# An antibody Fv against an Exiguobacterium ASCH domain-containing protein

The starting design was an antibody Fv: VH: EVQLVQSGAEVKKPGESLKISCKGSGYTLDDEYVGWVRQMPGKGLEWMGIIELDIGVPRYSPSFQGQVTISADKSITTAYLQWSSLKASDTAMYYCARFNGGGEFQYWGQGTLVTVSS VL: DIVMTQTPLSSPVTLGQPASISCRSSQSLVTIYGRNLLSWLQQRPGQPPRLLIYDATNRFSGVPDRFSGSGAGTDFTLKISRVEAEDVGVYYCMQSLDAPNTFGGGTKVEIK

Its target was an ASCH domain-containing protein from Exiguobacterium: MLHNMGLYEEPFHSIQTGKKVIEIRLNDQKRQAIKVDDLIEFKNLSNGEQLTVRVTKRETFKDFQSLYEKISLEAIDCIGWSMPELLKSTYAIYLKEAEQQFGALALTIEIIE

Predicted starting complex, target first:
Amino acid sequence: MLHNMGLYEEPFHSIQTGKKVIEIRLNDQKRQAIKVDDLIEFKNLSNGEQLTVRVTKRETFKDFQSLYEKISLEAIDCIGWSMPELLKSTYAIYLKEAEQQFGALALTIEIIE
Amino acid sequence: EVQLVQSGAEVKKPGESLKISCKGSGYTLDDEYVGWVRQMPGKGLEWMGIIELDIGVPRYSPSFQGQVTISADKSITTAYLQWSSLKASDTAMYYCARFNGGGEFQYWGQGTLVTVSS
Amino acid sequence: DIVMTQTPLSSPVTLGQPASISCRSSQSLVTIYGRNLLSWLQQRPGQPPRLLIYDATNRFSGVPDRFSGSGAGTDFTLKISRVEAEDVGVYYCMQSLDAPNTFGGGTKVEIK
Repeated sequence: MLHNMGLYEEPFHSIQTGKKVIEIRLNDQKRQAIKVDDLIEFKNLSNGEQLTVRVTKRETFKDFQSLYEKISLEAIDCIGWSMPELLKSTYAIYLKEAEQQFGALALTIEIIE
Repeated sequence: EVQLVQSGAEVKKPGESLKISCKGSGYTLDDEYVGWVRQMPGKGLEWMGIIELDIGVPRYSPSFQGQVTISADKSITTAYLQWSSLKASDTAMYYCARFNGGGEFQYWGQGTLVTVSS
Repeated sequence: DIVMTQTPLSSPVTLGQPASISCRSSQSLVTIYGRNLLSWLQQRPGQPPRLLIYDATNRFSGVPDRFSGSGAGTDFTLKISRVEAEDVGVYYCMQSLDAPNTFGGGTKVEIK
């Protein structure tokens, strides 16, 4: 199945260059439909460029802190960022109430040539 | 194309209730967030709060907590801003806006003028 | 709350001349991947606000290239390279790092 998602330029470029191999989202109803072997087409919100990946692993967590404690910061291209900084960036996007209801999602991805 | 259409202008008296709407159309890639912004006559912009349409749980600015209710109906892509008892100080222009994560307001409604006078 | 301080409050400009608007936040707006969560909005007379610049430097779709954003951390600038009559209005910076999101006090750009 093919899913469509937007990305800001910076994380888009990080995936494109192979530095970011895990995508992090709220596990809302829309993301719950994403299964292993599904395709995701990312659209660069800055310039419209597209990139297709395949989901190779799906992991759910009760919250984003638990997610960041488990996954490699290298896998998300966030080496050098502290837990408080990671969480602040996350909660700029997602409501804590939504996190309590849905939890956090890590999708391991690989680029499809 | 994304559009936000708000309900029409309202003239009310203090103590009356009011619910105004913001209906969205068109596709966005990732967001179901609607924010509400107040602009008092001749003044700047004030962030009132946001709601994620799928979840239906709002987050309020402390300045507006307990003074308004933000709600949503996902099935018709509509967000609401509601007062149980209007005050003259609620006279203002009210905007809704949508964003694709990251908190910037990409698309704005046309505004709803609310006038509260005795 | 993050305080956003905008200067100047009013910027009367001769047509065709540049304008520069400054915005300063009370704390850094930098997030992961180096994104600065700072937007610039334009509100023309009698109209709703519209997005000009997001993430400090990125022009939103349909915004003329005479508008440019710069800065990082706590200090940000919006520049209009050549002011046109349609650029009259009030400009706001806004941070979206913390709730409540907060706006600068606005800068009125007008033709003198």

Numbering is sequential along each chain. Binder residues are marked heavy or light, and unmarked residues belong to the target.

In CDR-L1, light I32 and light Y33 sat against the target surface around C78. Heavy D30 formed salt bridges with R25 and R31, CDR-H2 covered L95 to F102, and both chains met Y8. All structures and binding outcomes here were computed, not measured.

## 1. Heavy D31E

Consider heavy D31E, which lengthened a CDR-H1 aspartate with no lasting target contact. Predicted affinity fell far below that of the starting design. The complex could not be modelled reliably, so the contacts offered no explanation.

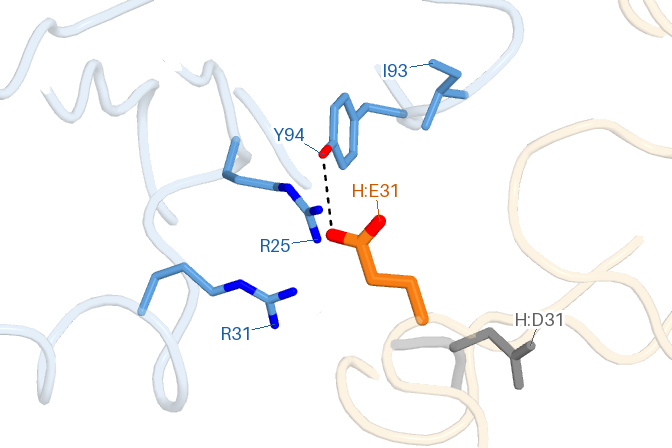
Heavy D31E near R25, R31, I93 and Y94, with the old side chain gray, the new one orange and target residues blue. Throughout, dashed lines are the polar contacts of just the one model drawn; the text goes by what most predictions agree on, which may be fewer bonds.

## 2. Heavy D31E and heavy G102Y

Heavy D31E was paired with heavy G102Y, at a CDR-H3 glycine that grazed Y8 and I93. This sequence was predicted to bind far more loosely. No dependable structure emerged, but heavy D31E alone had been enough for that.

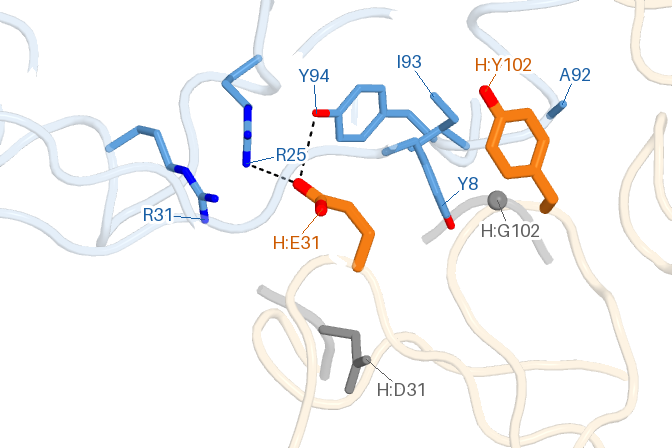
Heavy D31E and heavy G102Y with Y8, R25, R31 and I93.

## 3. Heavy G102Y and light V30L

Heavy G102 lay at the edge of Y8 and I93, and light V30 just reached W81. Carrying both mutations, the modelled complex appeared less stable than the working design. The tyrosine met I93 and its backbone hydrogen-bonded to Y8, while the leucine rested on W81. These added contacts did not explain the loss.

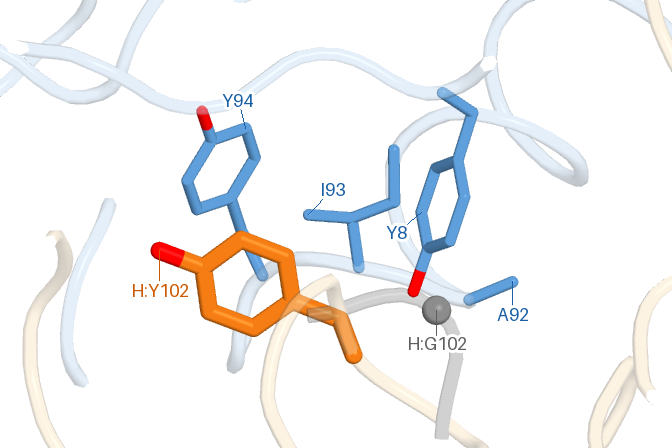
Heavy G102Y with Y8, A92, I93 and Y94.

## 4. Heavy G101Y and light R35S

Heavy G101 skimmed Y8 and I93, while light R35 lay against Y8 and E10. When introduced together, these mutations severely impaired predicted binding. The binder's placement was uncertain. Removing a positive side chain beside acidic E10 may have contributed.

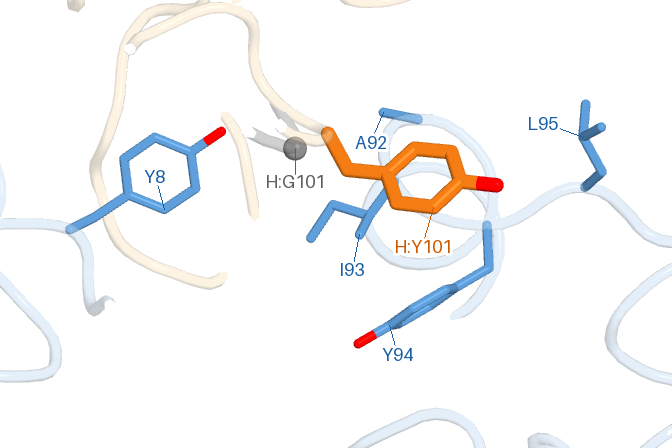
Heavy G101Y with Y8, A92, I93 and L95.

## 5. Heavy R59F and light Y54S

Heavy R59 touched L95 and formed a salt bridge with E97, and framework residue light Y54 leaned on Y8. If the binder took both mutations, its complex was expected to form far less readily. No trustworthy pose resulted. Losing the charge pair, the aromatic contact or both could have been responsible.

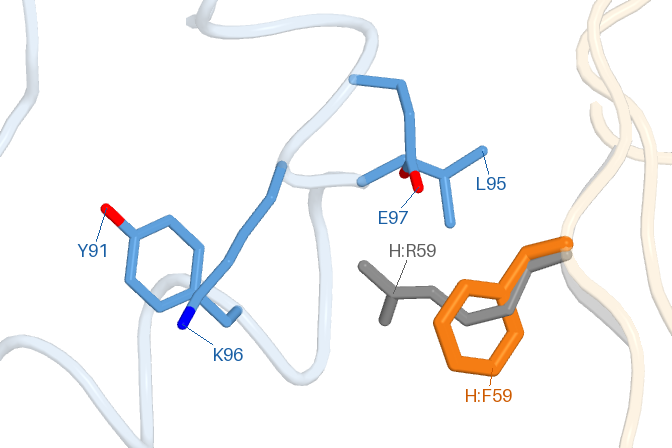
Heavy R59F, laid onto the earlier design's pose, with L95, K96 and E97.

## 6. Light T31V and light D98Y

Light T31 rested on S89, and light D98 in CDR-L3 formed a salt bridge with K88. Once both mutations were introduced, the predicted interaction strengthened, and this candidate became the working design. Valine kept the S89 contact, while tyrosine lay along K88 and hydrogen-bonded to it. Extra nonpolar contact may have outweighed the lost salt bridge, though neither mutation was tested alone.

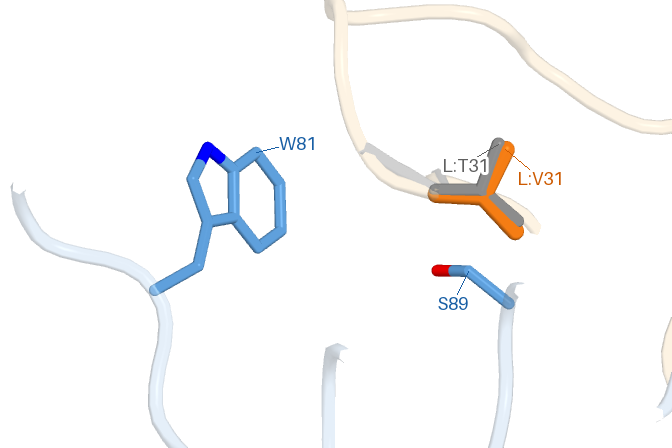
Light T31V with W81 and S89.

## 7. Light S96R

Consider light S96R, at a CDR-L3 serine that brushed A92. Computed affinity was lowered relative to the working design. Arginine likewise only brushed A92. Elsewhere, heavy D30 gained a salt bridge with K30 and light Y33 reached E10, leaving the decline unexplained.

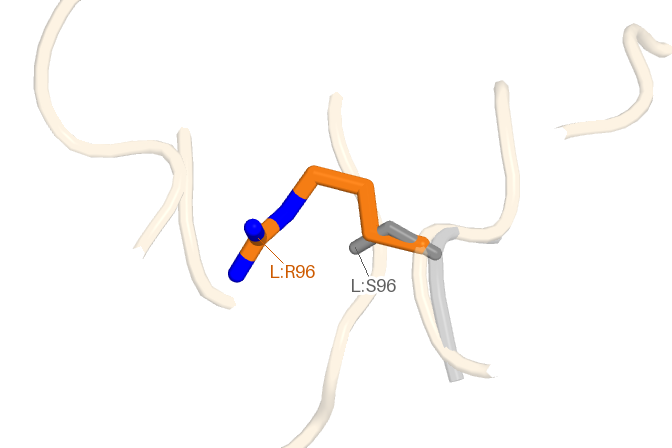
Light S96R, with no target residue close enough to draw.

## 8. Light N58K

Light N58 in CDR-L2 had no persistent target contact. The sequence containing light N58K was predicted to bind more tightly, and the mutation was carried forward. Lysine reached E9 and formed a salt bridge with E10, suggesting that its length and charge suited this acidic patch. Hydrogen bonds also appeared from the heavy G102 backbone to Y8 and from light Y54 to S46.

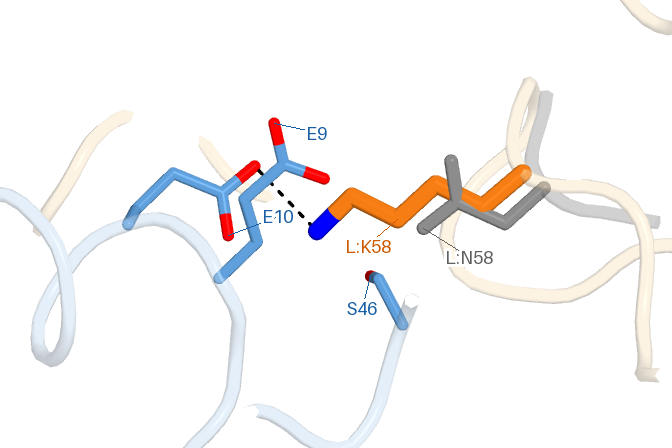
Light N58K with E9, E10 and S46.

## 9. Heavy R59F and light V31Y

Heavy R59 engaged L95 and E97, and light V31 sat on S89. Carrying both mutations, the modelled complex appeared much less stable. Phenylalanine kept L95 but lost the E97 salt bridge. Tyrosine hydrogen-bonded to the S89 backbone and reached I93, while neighbouring light I32 lost its L86 contact and S89 hydrogen bond. Either the missing charge or the disturbed loop could have been costly.

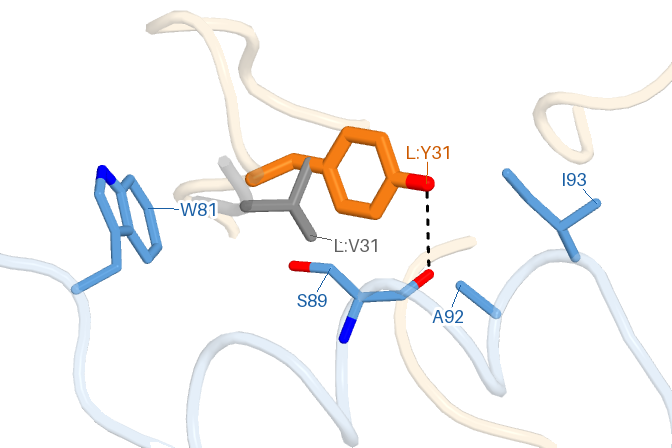
Light V31Y with W81, S89, A92 and I93.

## 10. Heavy G101A and light V31I

Heavy G101 grazed Y8, and light V31 contacted S89. When introduced together, these mutations had little effect on predicted binding and were not kept. Alanine touched I93 and made a backbone hydrogen bond to Y8, while isoleucine stayed on S89. Losses elsewhere, including the heavy G102 bond to Y8, may have offset the gains.

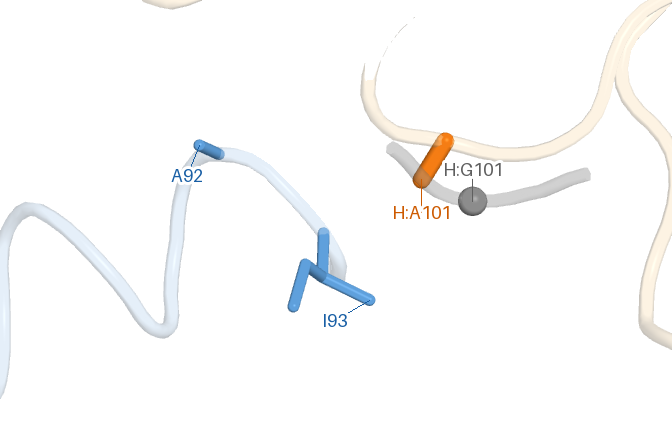
Heavy G101A with A92 and I93.

## 11. Heavy V57M and heavy G101I

Heavy V57 only skimmed L95 and E97, as heavy G101 did Y8. If the binder took both mutations, its complex was expected to form about as readily, so the working design stood. Methionine spread across L95, E97 and A98, and isoleucine met A92 and I93, while light K58 left E9. These sites apparently accepted larger side chains without net benefit.

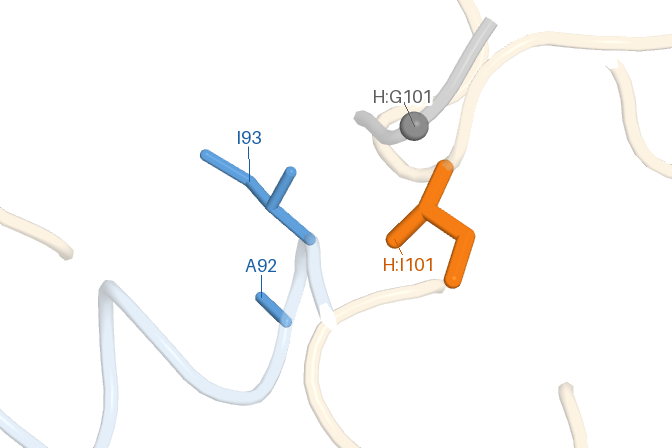
Heavy G101I with A92 and I93.

## 12. Heavy G101S and light Y33G

Heavy G101 made glancing contact with Y8. Light Y33 nestled among E10, P11, I76, D77 and C78 and hydrogen-bonded to the I76 backbone. Once both were mutated, the predicted interaction weakened sharply. No reliable arrangement was found. Losing the tyrosine seemed the likelier cause, since candidates with alanine or isoleucine at heavy 101 had held level.

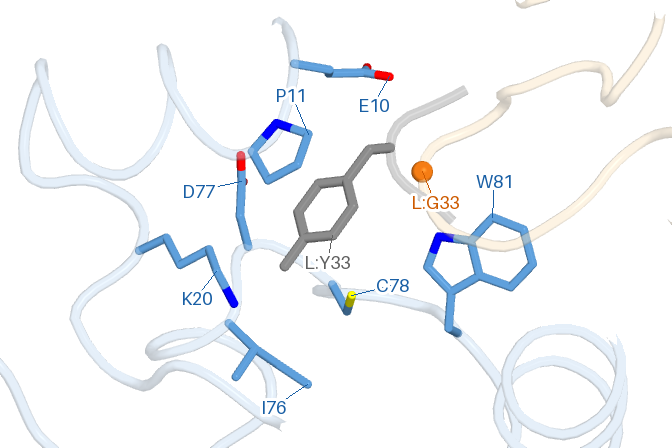
Light Y33G with E10, P11, I76, D77 and C78.

## 13. Heavy L29F and light V31I

Consider heavy L29F, at a leucine touching N4, M5 and K43, together with light V31I, at the valine on S89. Predicted affinity was essentially unchanged, and neither was kept. Phenylalanine retained M5 and K43, gave up N4 and gained a backbone hydrogen bond to K30, while isoleucine kept S89. Both looked like even hydrophobic trades.

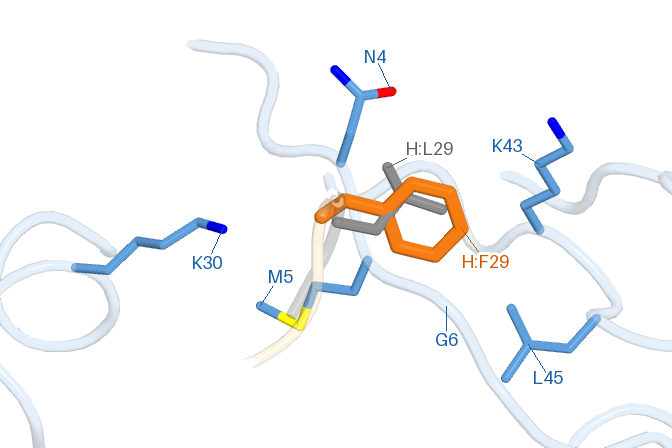
Heavy L29F with N4, M5, K30 and K43.

## 14. Light I32G

Light I32 fitted against C78, W81, L86 and S89. The sequence containing light I32G was predicted to bind far more loosely. Glycine kept only the backbone hydrogen bond to S89, and light Y33 lost its bond to I76. The isoleucine probably both filled a hydrophobic patch and steadied the loop.

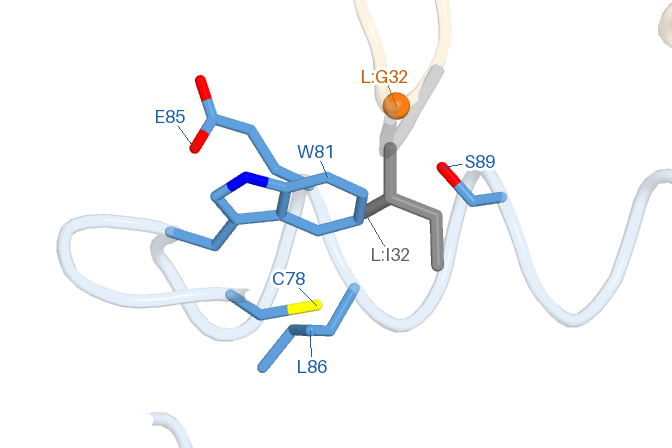
Light I32G with C78, W81, L86 and S89.

## 15. Heavy Y27N and light R35S

Heavy Y27 had no regular target contact, while light R35 lay across Y8 and E10. Carrying both mutations, the modelled complex appeared far less stable. Asparagine gained no contact, and serine lost Y8 and scarcely reached E10. Both candidates with light R35S had now fared badly, implicating the arginine without isolating it.

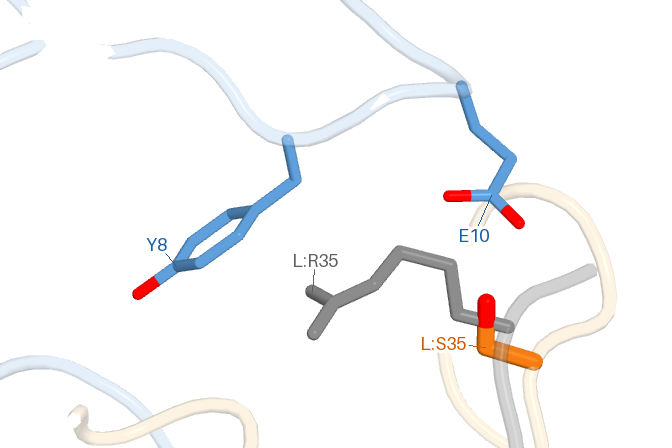
Light R35S with Y8 and E10.

## 16. Light I32V and light L97R

Light I32 covered C78, W81, L86 and S89, and light L97 leaned on K88. When introduced together, these mutations greatly impaired predicted binding. Valine kept the same partners, whereas arginine hydrogen-bonded to the K88 backbone but brought positive charge beside that lysine. Repulsion was a plausible cause, as was a looser fit by the smaller valine.

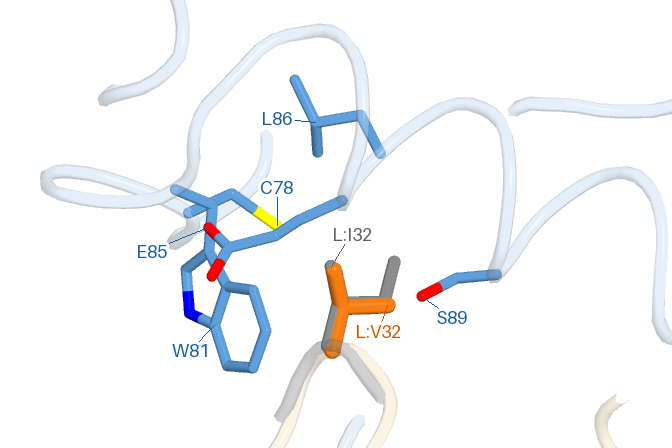
Light I32V with C78, W81, L86 and S89.

## 17. Light K58A

Light K58 touched E9 and paired with E10. If the binder took light K58A, its complex was expected to form less readily. Alanine held neither glutamate, supporting the inference that the lysine's reach and charge mattered.

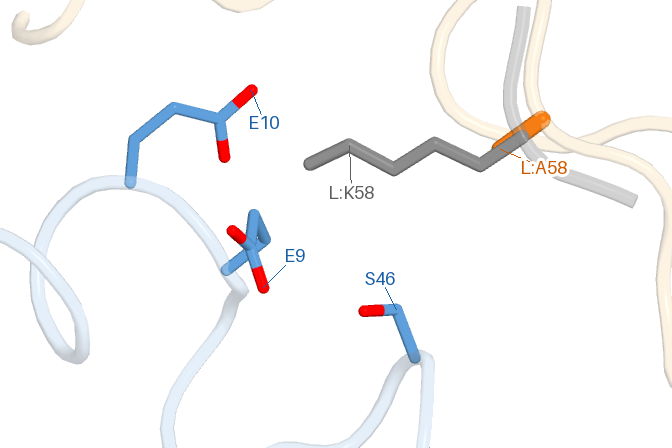
Light K58A with E9, E10 and S46.

## The final design

Candidate 8, carrying light T31V, light N58K and light D98Y, was the best overall and was predicted to bind far better than the start: VH: EVQLVQSGAEVKKPGESLKISCKGSGYTLDDEYVGWVRQMPGKGLEWMGIIELDIGVPRYSPSFQGQVTISADKSITTAYLQWSSLKASDTAMYYCARFNGGGEFQYWGQGTLVTVSS VL: DIVMTQTPLSSPVTLGQPASISCRSSQSLVVIYGRNLLSWLQQRPGQPPRLLIYDATKRFSGVPDRFSGSGAGTDFTLKISRVEAEDVGVYYCMQSLYAPNTFGGGTKVEIK

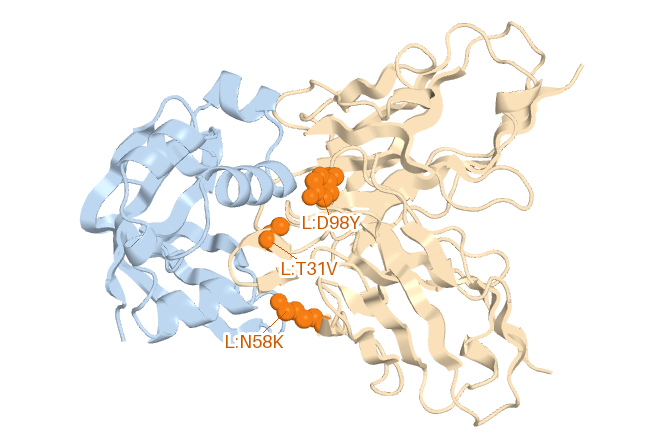
The final complex, with the target pale blue, the binder pale orange and the mutated side chains as orange spheres.

## What this target wants from a binder

The predictions favored a hydrophobic anchor in CDR-L1: isoleucine at light 32 against C78, W81 and L86, and probably tyrosine at light 33 beside I76. They also favored long, positive side chains near the target's glutamates. The clearest case was light K58 at E10, while support for light R35 at E10 and heavy R59 at E97 came only from paired mutations. Light V31 and light Y98 were favored together, against S89 and K88. Heavy D30 kept its salt bridges with R25 and R31 but was never varied.

Larger hydrophobic residues at heavy 29 and 57, and alanine or isoleucine at heavy 101, brought no predicted gain in the combinations tried. The predictions argued against heavy D31E, light S96R and glycine in the CDR-L1 anchor, and less certainly against tyrosine at heavy 101, heavy 102 or light 31 and a positive charge beside K88.